# Editing a minibinder against a clostridial MazG domain

The target is a Clostridium protein containing the putative catalytic core domain of the NTP pyrophosphohydrolase MazG. The site is a mostly helical surface rich in glutamates, with a tryptophan-bearing loop alongside.

Target sequence: MKLMVLSHNDNLKQDNNTWSWNDIKEKHQEEAAELIQALTEKDNYQIAEEVLDEIQVCIGILDKLQRDGLNIEQMVLRHNKKLVNRNWKDKGVVNIQWCKNV

Starting 90-residue minibinder: NDKNSAWSREYNLDRADKQERLARRRLKKALKAAAKKNTPQVRRKIAMLRAILLKIKILKQQARAGQVTYNAARRAIWGIIQMQGVVVAQ

Structure prediction before any mutation:
């Protein structure tokens, strides 16, 4: 499965590459409220839609961190080492590969 | 001024339209539930959803009339949603 890394929307005249951390924080607050509402309603279709919207916010955060010079691959490795050191057991992995196909 | 916002006018409206669509979907479900068993809880939910839809309509009209910015209308709509369906809004 592949997820888009969003850039801009010409129909909405929206360029998310220009967002500050405050803009992203505000978007996260909105998506979190949508997901919580879907969970409260126990609506599986809406839960799936809203969790993917939240994942898109997180992908946008990772994209901005990478544009700002952070090595995301190293951060993921450190994160997994931390989880193992805290005795978490995995049941598999989600493979995240940052691909520029343009 | 929407011109100084990183959120376009069109995107602010798209966000408001999404909440209107979701509230209408929830209202449709509540009306079906009331048809099966019309409890006080389901009646209160219907009244709440109708009030939310009216507030969204008014905020969008105010933004089109220039009485509020599109950004402020979006934020107000999301404030309503945050209070309604969220543990954080308790």

All structures and binding effects here are computed and would need confirming by experiment. Each design is compared with the template, meaning the best design so far. Target residues are labelled as such, and all others belong to the binder.

## Design 1

With p.Tyr11Gln/p.Arg25Val/p.Val87Pro in place, the binder is predicted to bind the target far worse. In the template, Tyr11 on helix 1 nestles against target Leu12, Gln14, Trp19 and Lys27, while Arg25 grazes target Tyr45 and Val87 has no steady partner. The variant cannot be placed reliably. Losing the aromatic ring may hurt, as may putting proline in helix 3.

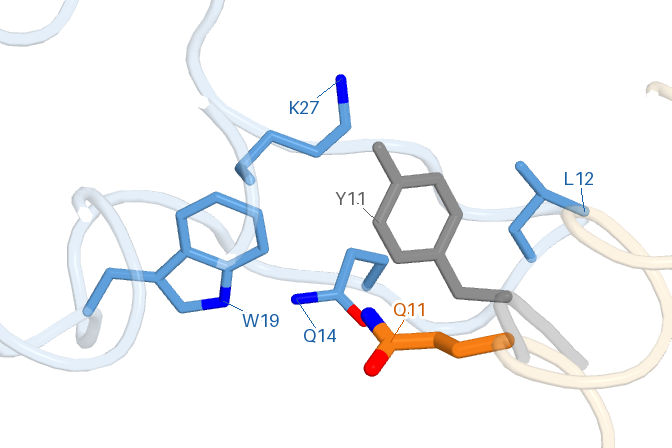
The p.Tyr11Gln edit, overlaid on the template's pose, with the old side chain gray, the new one orange and target Leu12, Gln14, Trp19 and Lys27 blue. Dashes in these pictures mark polar contacts in a single prediction; the description keeps to bonds found in a majority of the models.

## Design 2

Compared with the template, p.Glu10Asp/p.Arg25Met produces much looser predicted binding. Glu10 on helix 1 rests on target Leu12 and forms a salt bridge with target Lys13. Aspartate keeps the charge but may be too short, and methionine removes a positive charge near an acidic surface. Without a dependable model of the complex, both explanations are guesses.

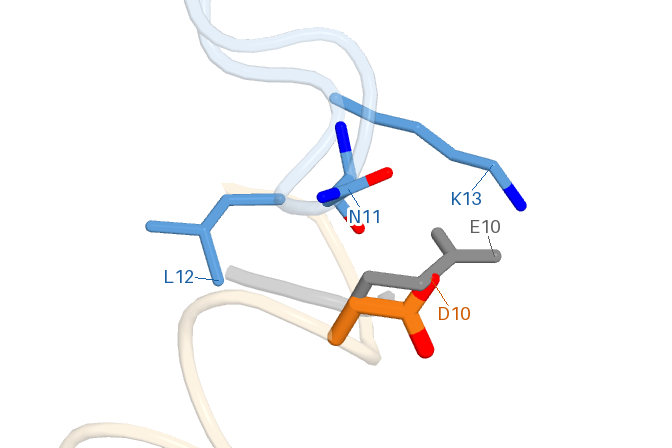
The p.Glu10Asp edit beside target Asn11, Leu12 and Lys13.

## Design 3

For p.Arg15Leu/p.Lys18Glu/p.Gln19Ile, the computed verdict is a severely impaired binder. On the template's helix 1, Arg15 pairs with target Glu30, Glu31 and Glu34, Lys18 pairs with target Glu34, Glu50 and Asp53, and Gln19 makes only glancing contact. No clear binding mode remains, plausibly because the edits strip positive charge and point a carboxylate at an acidic cluster.

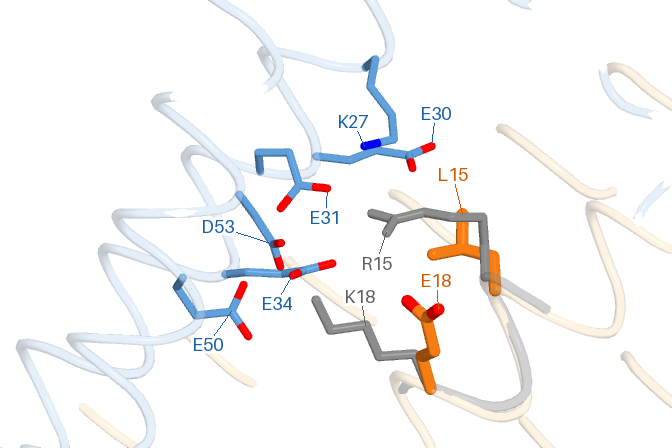
The p.Arg15Leu/p.Lys18Glu edits, overlaid on the template's pose, near target Glu30, Glu31, Glu34, Glu50 and Asp53.

## Design 4

Applied to the template, p.Ser8Gln/p.Gln84Ser is predicted to strongly disfavor binding. Ser8, in the opening loop, hydrogen-bonds to target Gln14 and the backbone of target Leu12. Gln84 on helix 3 bonds to target Gln37. The new arrangement is uncertain, but glutamine may be too bulky for the first spot and serine too short for the second.

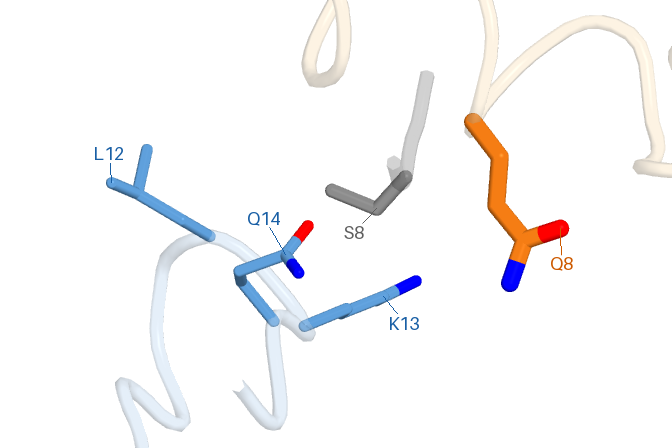
The p.Ser8Gln edit, overlaid on the template's pose, with target Leu12, Lys13 and Gln14.

## Design 5

With p.Lys18Asn/p.Leu54Ala in place, the binder is expected to outbind the template by a wide margin. Asn18 gives up lysine's salt bridges and only brushes target Glu34, while position 54 on helix 2 has no steady target contact before or after.

Elsewhere, Arg26 gains a salt bridge to target Glu41, Trp78 meets target Gln29 and Ile81 meets target Glu30, although Trp7 and Tyr11 leave target Trp19. The smaller Ala54 might let the helices settle differently, but contacts at the edited positions do not explain the gain. Both edits enter the template.

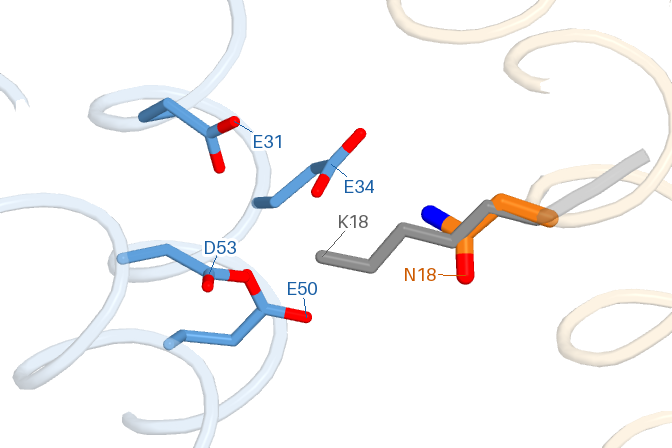
The p.Lys18Asn edit with target Glu31, Glu34, Glu50 and Asp53.

## Design 6

What p.Arg74His/p.Trp78Asn produces is far weaker predicted binding. On helix 3, Arg74 pairs with target Glu26, and Trp78 lies across target Gln29, Glu30 and Ala33. The variant has no trustworthy placement. Histidine is mostly neutral and asparagine is small, so both the charge pair and the broad packing are probably lost.

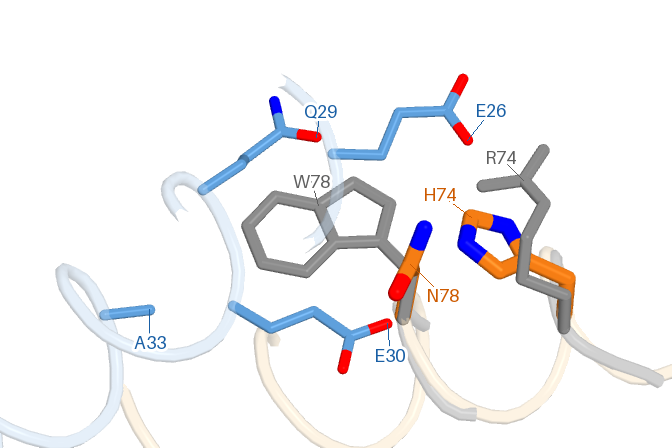
The p.Arg74His/p.Trp78Asn edits, overlaid on the template's pose, with target Glu26, Gln29, Glu30 and Ala33.

## Design 7

Carrying p.Trp7Arg/p.Arg25Gln/p.Ile81His, the binder is modelled as binding much worse. In the template, the loop residue Trp7 hydrogen-bonds to target Asp23 and leans on target Glu26. Arg25 bonds to target Gln46, and Ile81 on helix 3 sits against target Glu30. The new contacts cannot be assigned, but polar replacements may cover the glutamates' carbon stems poorly.

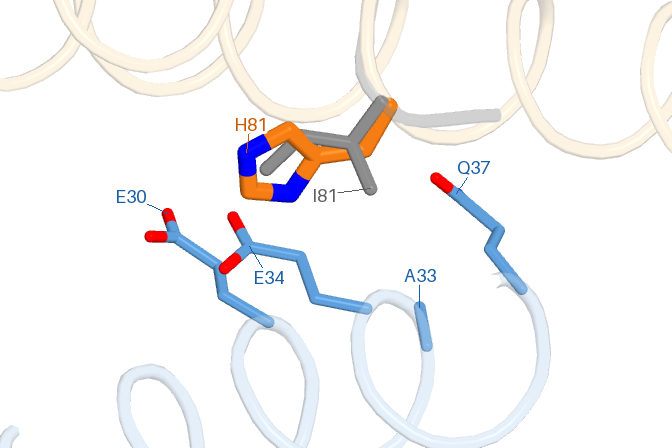
The p.Ile81His edit, overlaid on the template's pose, near target Glu30, Ala33, Glu34 and Gln37.

## Design 8

Relative to the template, p.Lys3Pro/p.Asn18Lys/p.Gln41Arg gives tighter computed binding. Lys18 recovers its salt bridges to target Glu34, Glu50 and Asp53, and Trp7 gains a hydrogen bond to target Glu26. Positions 3 (loop) and 41 (helix 2) stay out of steady contact.

Restored charge pairing is a likely contributor, which hints that Ala54 mattered more than Asn18 in design 5, though neither is tested alone. All three edits carry forward.

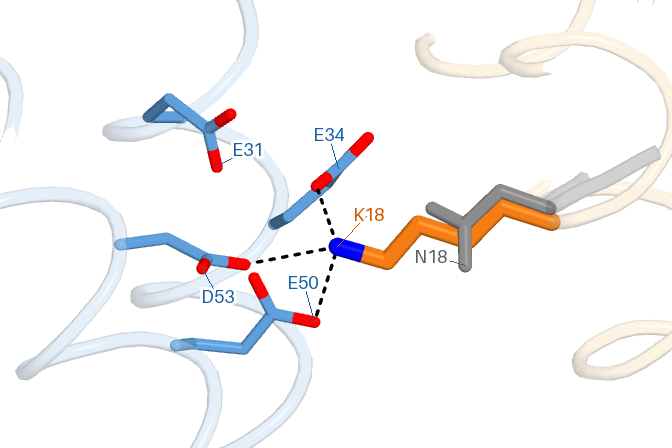
The p.Asn18Lys edit with target Glu31, Glu34, Glu50 and Asp53.

## Design 9

The p.Tyr11Leu/p.Leu22Arg variant is predicted to be a greatly impaired binder. Tyr11 touches target Leu12 and Gln14 and hydrogen-bonds to target Lys27, while Leu22, further along helix 1, skims target Gln46. No convincing complex emerges. Leucine lacks tyrosine's ring and hydroxyl, which may be the cost, but Arg22 could share the blame.

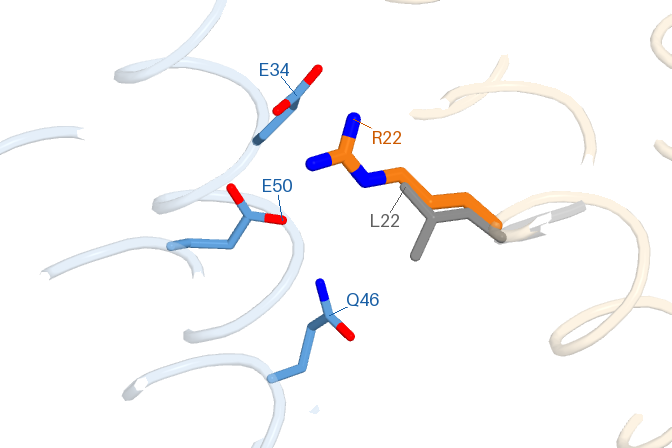
The p.Leu22Arg edit, overlaid on the template's pose, near target Glu34, Gln46 and Glu50.

## Design 10

Introducing p.Gln62Lys/p.Asn71Asp/p.Arg74Phe heavily disfavors modelled binding. Gln62 on helix 2 and Asn71 on helix 3 have no regular target partners, whereas Arg74 pairs with target Glu26. Phenylalanine cannot form that salt bridge, making it the natural suspect, although the variant's placement is unresolved.

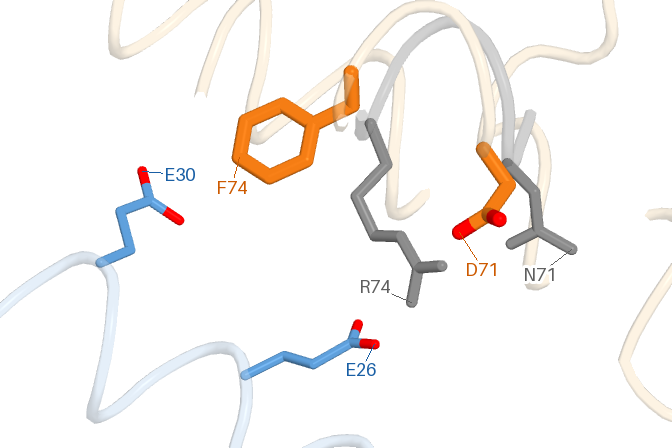
The p.Asn71Asp/p.Arg74Phe edits with target Glu26 and Glu30.

## Design 11

With p.Tyr11His/p.Arg74Asn/p.Trp78Ser, the binder is expected to fall far short of the template. The edits replace Tyr11 beside target Lys27, Arg74 opposite target Glu26, and Trp78 over target Gln29, Glu30 and Ala33. The resulting geometry is unreliable, but these smaller side chains probably give up contact on helices 1 and 3 at once.

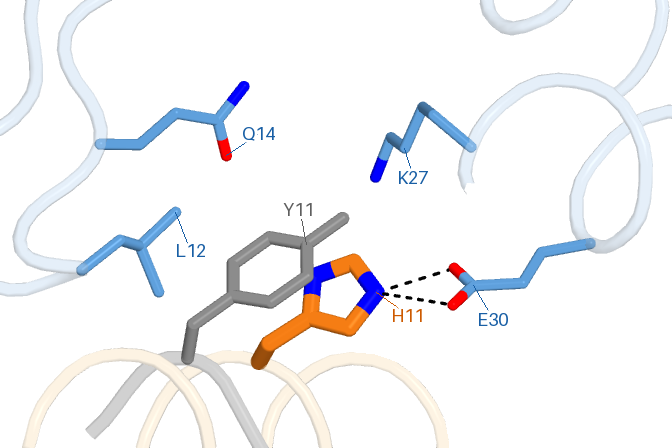
The p.Tyr11His edit among target Leu12, Gln14, Lys27 and Glu30.

## Design 12

What p.Ala6Pro/p.Leu22Lys/p.Ala63Leu yields is tighter predicted binding. Where Ala6 hardly reaches the target, Pro6 fits against target Trp19 and Asp23, and its backbone hydrogen-bonds to target Gln14. Trp7 and Tyr11 also return to target Trp19, so proline may steady the loop in a useful shape.

Lys22 replaces a marginal contact with salt bridges to target Glu34 and Glu50, although Arg15 loses its own to target Glu31 and Glu34. Position 63 on helix 2 stays off the interface. The edits cannot be credited separately, and all three join the template.

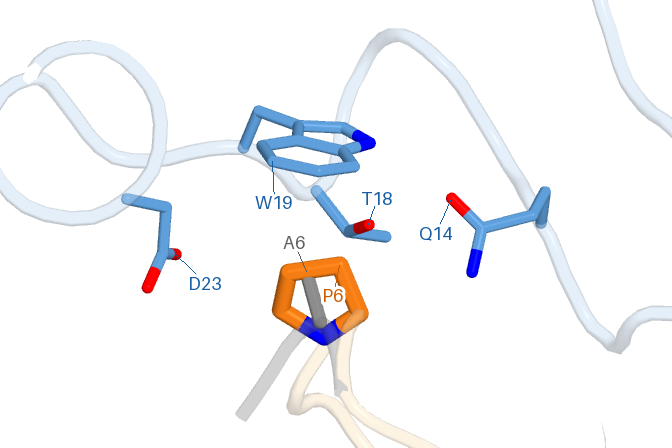
The p.Ala6Pro edit with target Gln14, Thr18, Trp19 and Asp23.

## Design 13

With p.Arg74Tyr/p.Ala76Arg/p.Trp78Phe in place, the binder is predicted to bind far worse. Tyr74 rests on target Glu30 instead of pairing with target Glu26, Phe78 keeps none of tryptophan's steady contacts, and position 76 remains unengaged. Aromatic character alone seems insufficient on this stretch of helix 3.

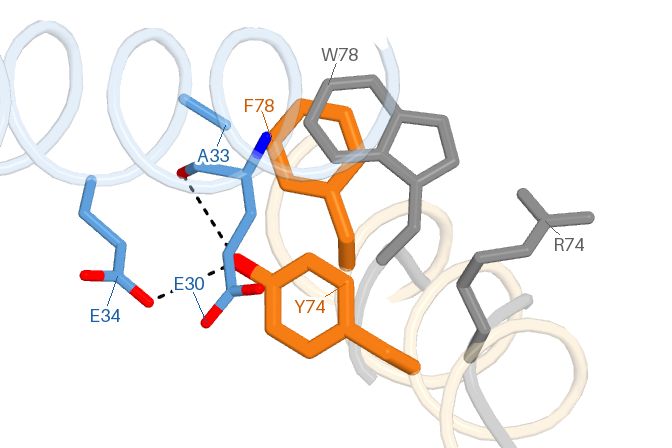
The p.Arg74Tyr/p.Trp78Phe edits, with the template overlaid on the new pose, near target Glu30, Ala33 and Glu34.

## Design 14

Against the template, p.Asn4Asp/p.Arg74Glu/p.Val88Ile produces looser computed binding. Glu74 puts a negative charge beside target Glu26, probably turning attraction into repulsion. Ile88 on helix 3 keeps valine's contact with target Thr40 and Glu41 but loses target Gln37, and Asp4 in the loop drops a faint contact with target Thr18.

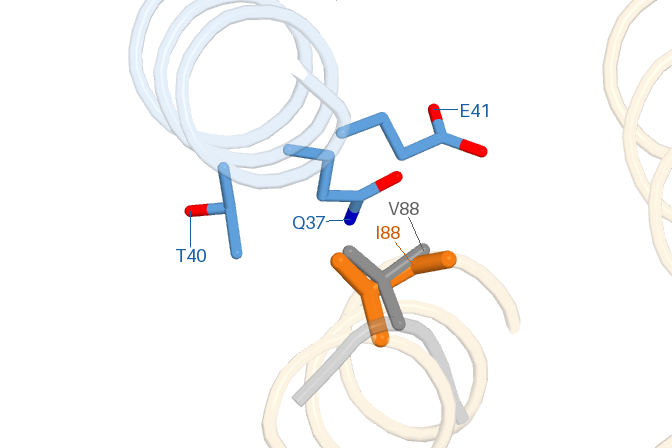
The p.Val88Ile edit beside target Gln37, Thr40 and Glu41.

## Design 15

For p.Tyr11Ser/p.Trp78Leu, the prediction is an impaired binder. Ser11 hydrogen-bonds to target Gln14 but no longer reaches target Trp19 or Lys27, and Leu78 merely grazes target Glu30. Trp7 also slips off target Trp19. Both replacements appear too small to cover what the rings cover.

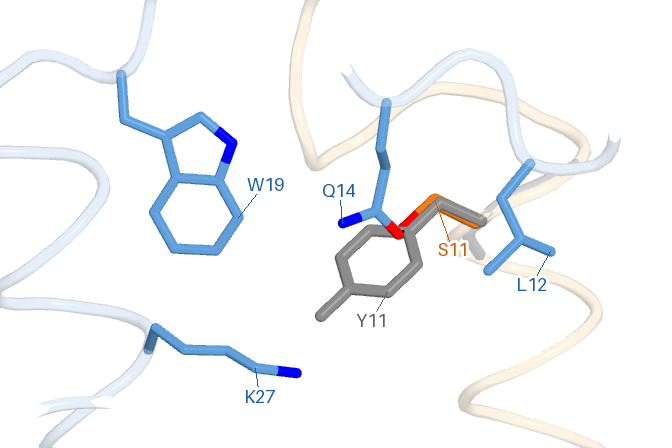
The p.Tyr11Ser edit with target Leu12, Gln14, Trp19 and Lys27.

## Design 16

Applied to the template, p.Glu10Asn/p.Val88Tyr sharply disfavors predicted binding. Asn10 stays on target Leu12 and bonds to the backbone of target Asn11, but leaves target Lys13. Tyr88 retains only target Glu41, and Pro6 loses its hold on target Gln14, Trp19 and Asp23. Changing both ends of the interface may shift how the binder sits.

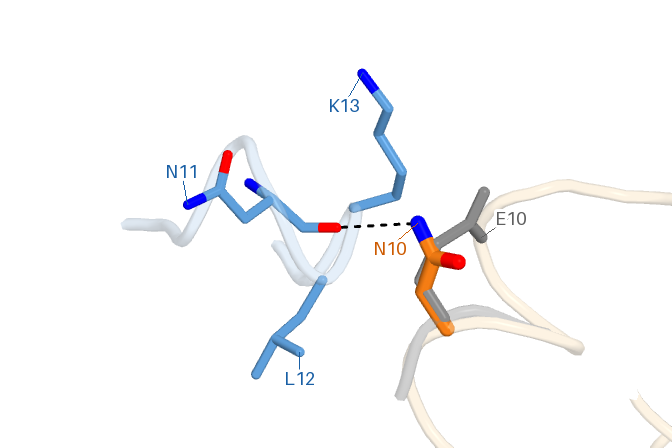
The p.Glu10Asn edit beside target Asn11, Leu12 and Lys13.

## Design 17

With p.Trp7Tyr/p.Arg15Lys/p.Lys18Tyr, the binder is expected to underperform the template. Tyr7 contacts target Asp23 and Glu26 but misses target Trp19 and Lys27. Lys15 preserves the salt bridge to target Glu30. Tyr18 trades lysine's salt bridges for hydrogen bonds to target Glu49 and Glu50, likely a poorer match for such concentrated negative charge.

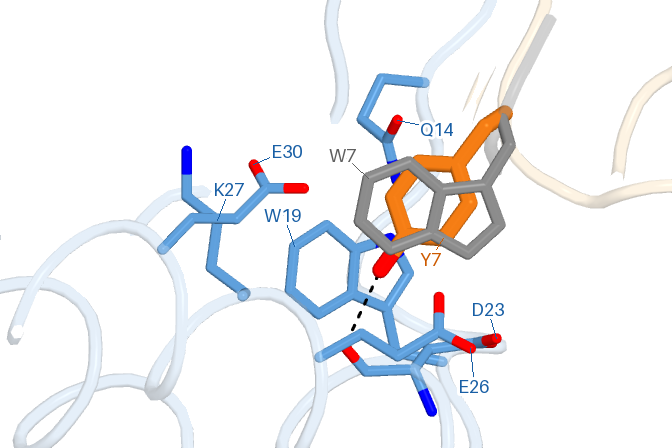
The p.Trp7Tyr edit near target Trp19, Asp23, Glu26 and Lys27.

## Design 18

What p.Glu10Arg/p.Asp14Glu/p.Arg74Asn produces is weaker modelled binding. Arg10 bonds to the backbone of target Asn11 but loses target Lys13, while Glu14 on helix 1 touches target Leu12 as aspartate does. Asn74 reduces the salt bridge with target Glu26 to a hydrogen bond, again suggesting that charge matters there.

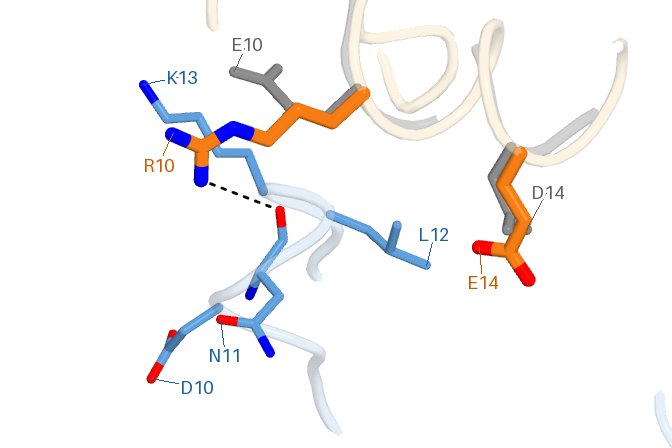
The p.Glu10Arg/p.Asp14Glu edits with target Asp10, Asn11, Leu12 and Lys13.

## What this target wants

The best overall is design 12, predicted to bind far better than the start. Its net edits are p.Lys3Pro/p.Ala6Pro/p.Leu22Lys/p.Gln41Arg/p.Leu54Ala/p.Ala63Leu.

Final sequence: NDPNSPWSREYNLDRADKQERKARRRLKKALKAAAKKNTPRVRRKIAMLRAILAKIKILKQQLRAGQVTYNAARRAIWGIIQMQGVVVAQ

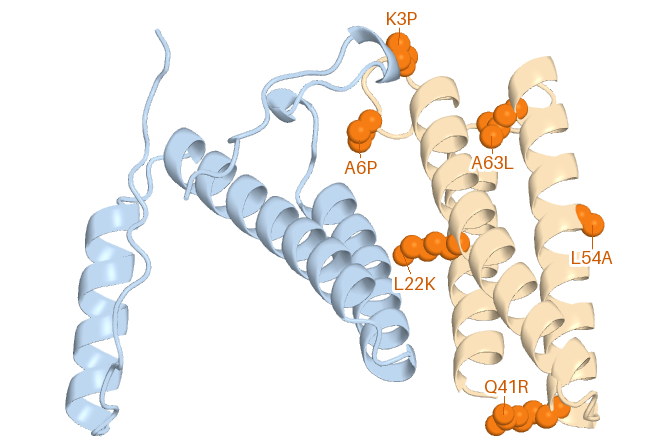
The whole final complex, with the target pale blue, the binder pale orange and side chains that differ from the start as orange spheres.

The predictions favor long, positive side chains facing the target's acids. Lys18 and Lys22 serve the cluster around target Glu34 and Glu50, Arg15 meets target Glu30, Arg25 and Arg26 meet target Glu41, and Arg74 meets target Glu26.

They also favor close packing around those charges: rigid Pro6 and aromatic Trp7 and Tyr11 at target Trp19, small Ser8 and acidic Glu10 by target Leu12 and Lys13, and broad Trp78 with aliphatic Ile81 and Val88 along target Gln29 to Glu41. Positions away from the interface deserve attention too, since design 8 differs from the start only at such sites.

Because the edits come in groups, single-residue lessons remain inferences. Still, every design that replaces Trp7, Glu10, Tyr11, Arg74 or Trp78 is predicted to bind worse. The predictions therefore argue against shrinking those rings, swapping out Glu10, removing the charge at position 74, or aiming acidic side chains at the target's glutamates.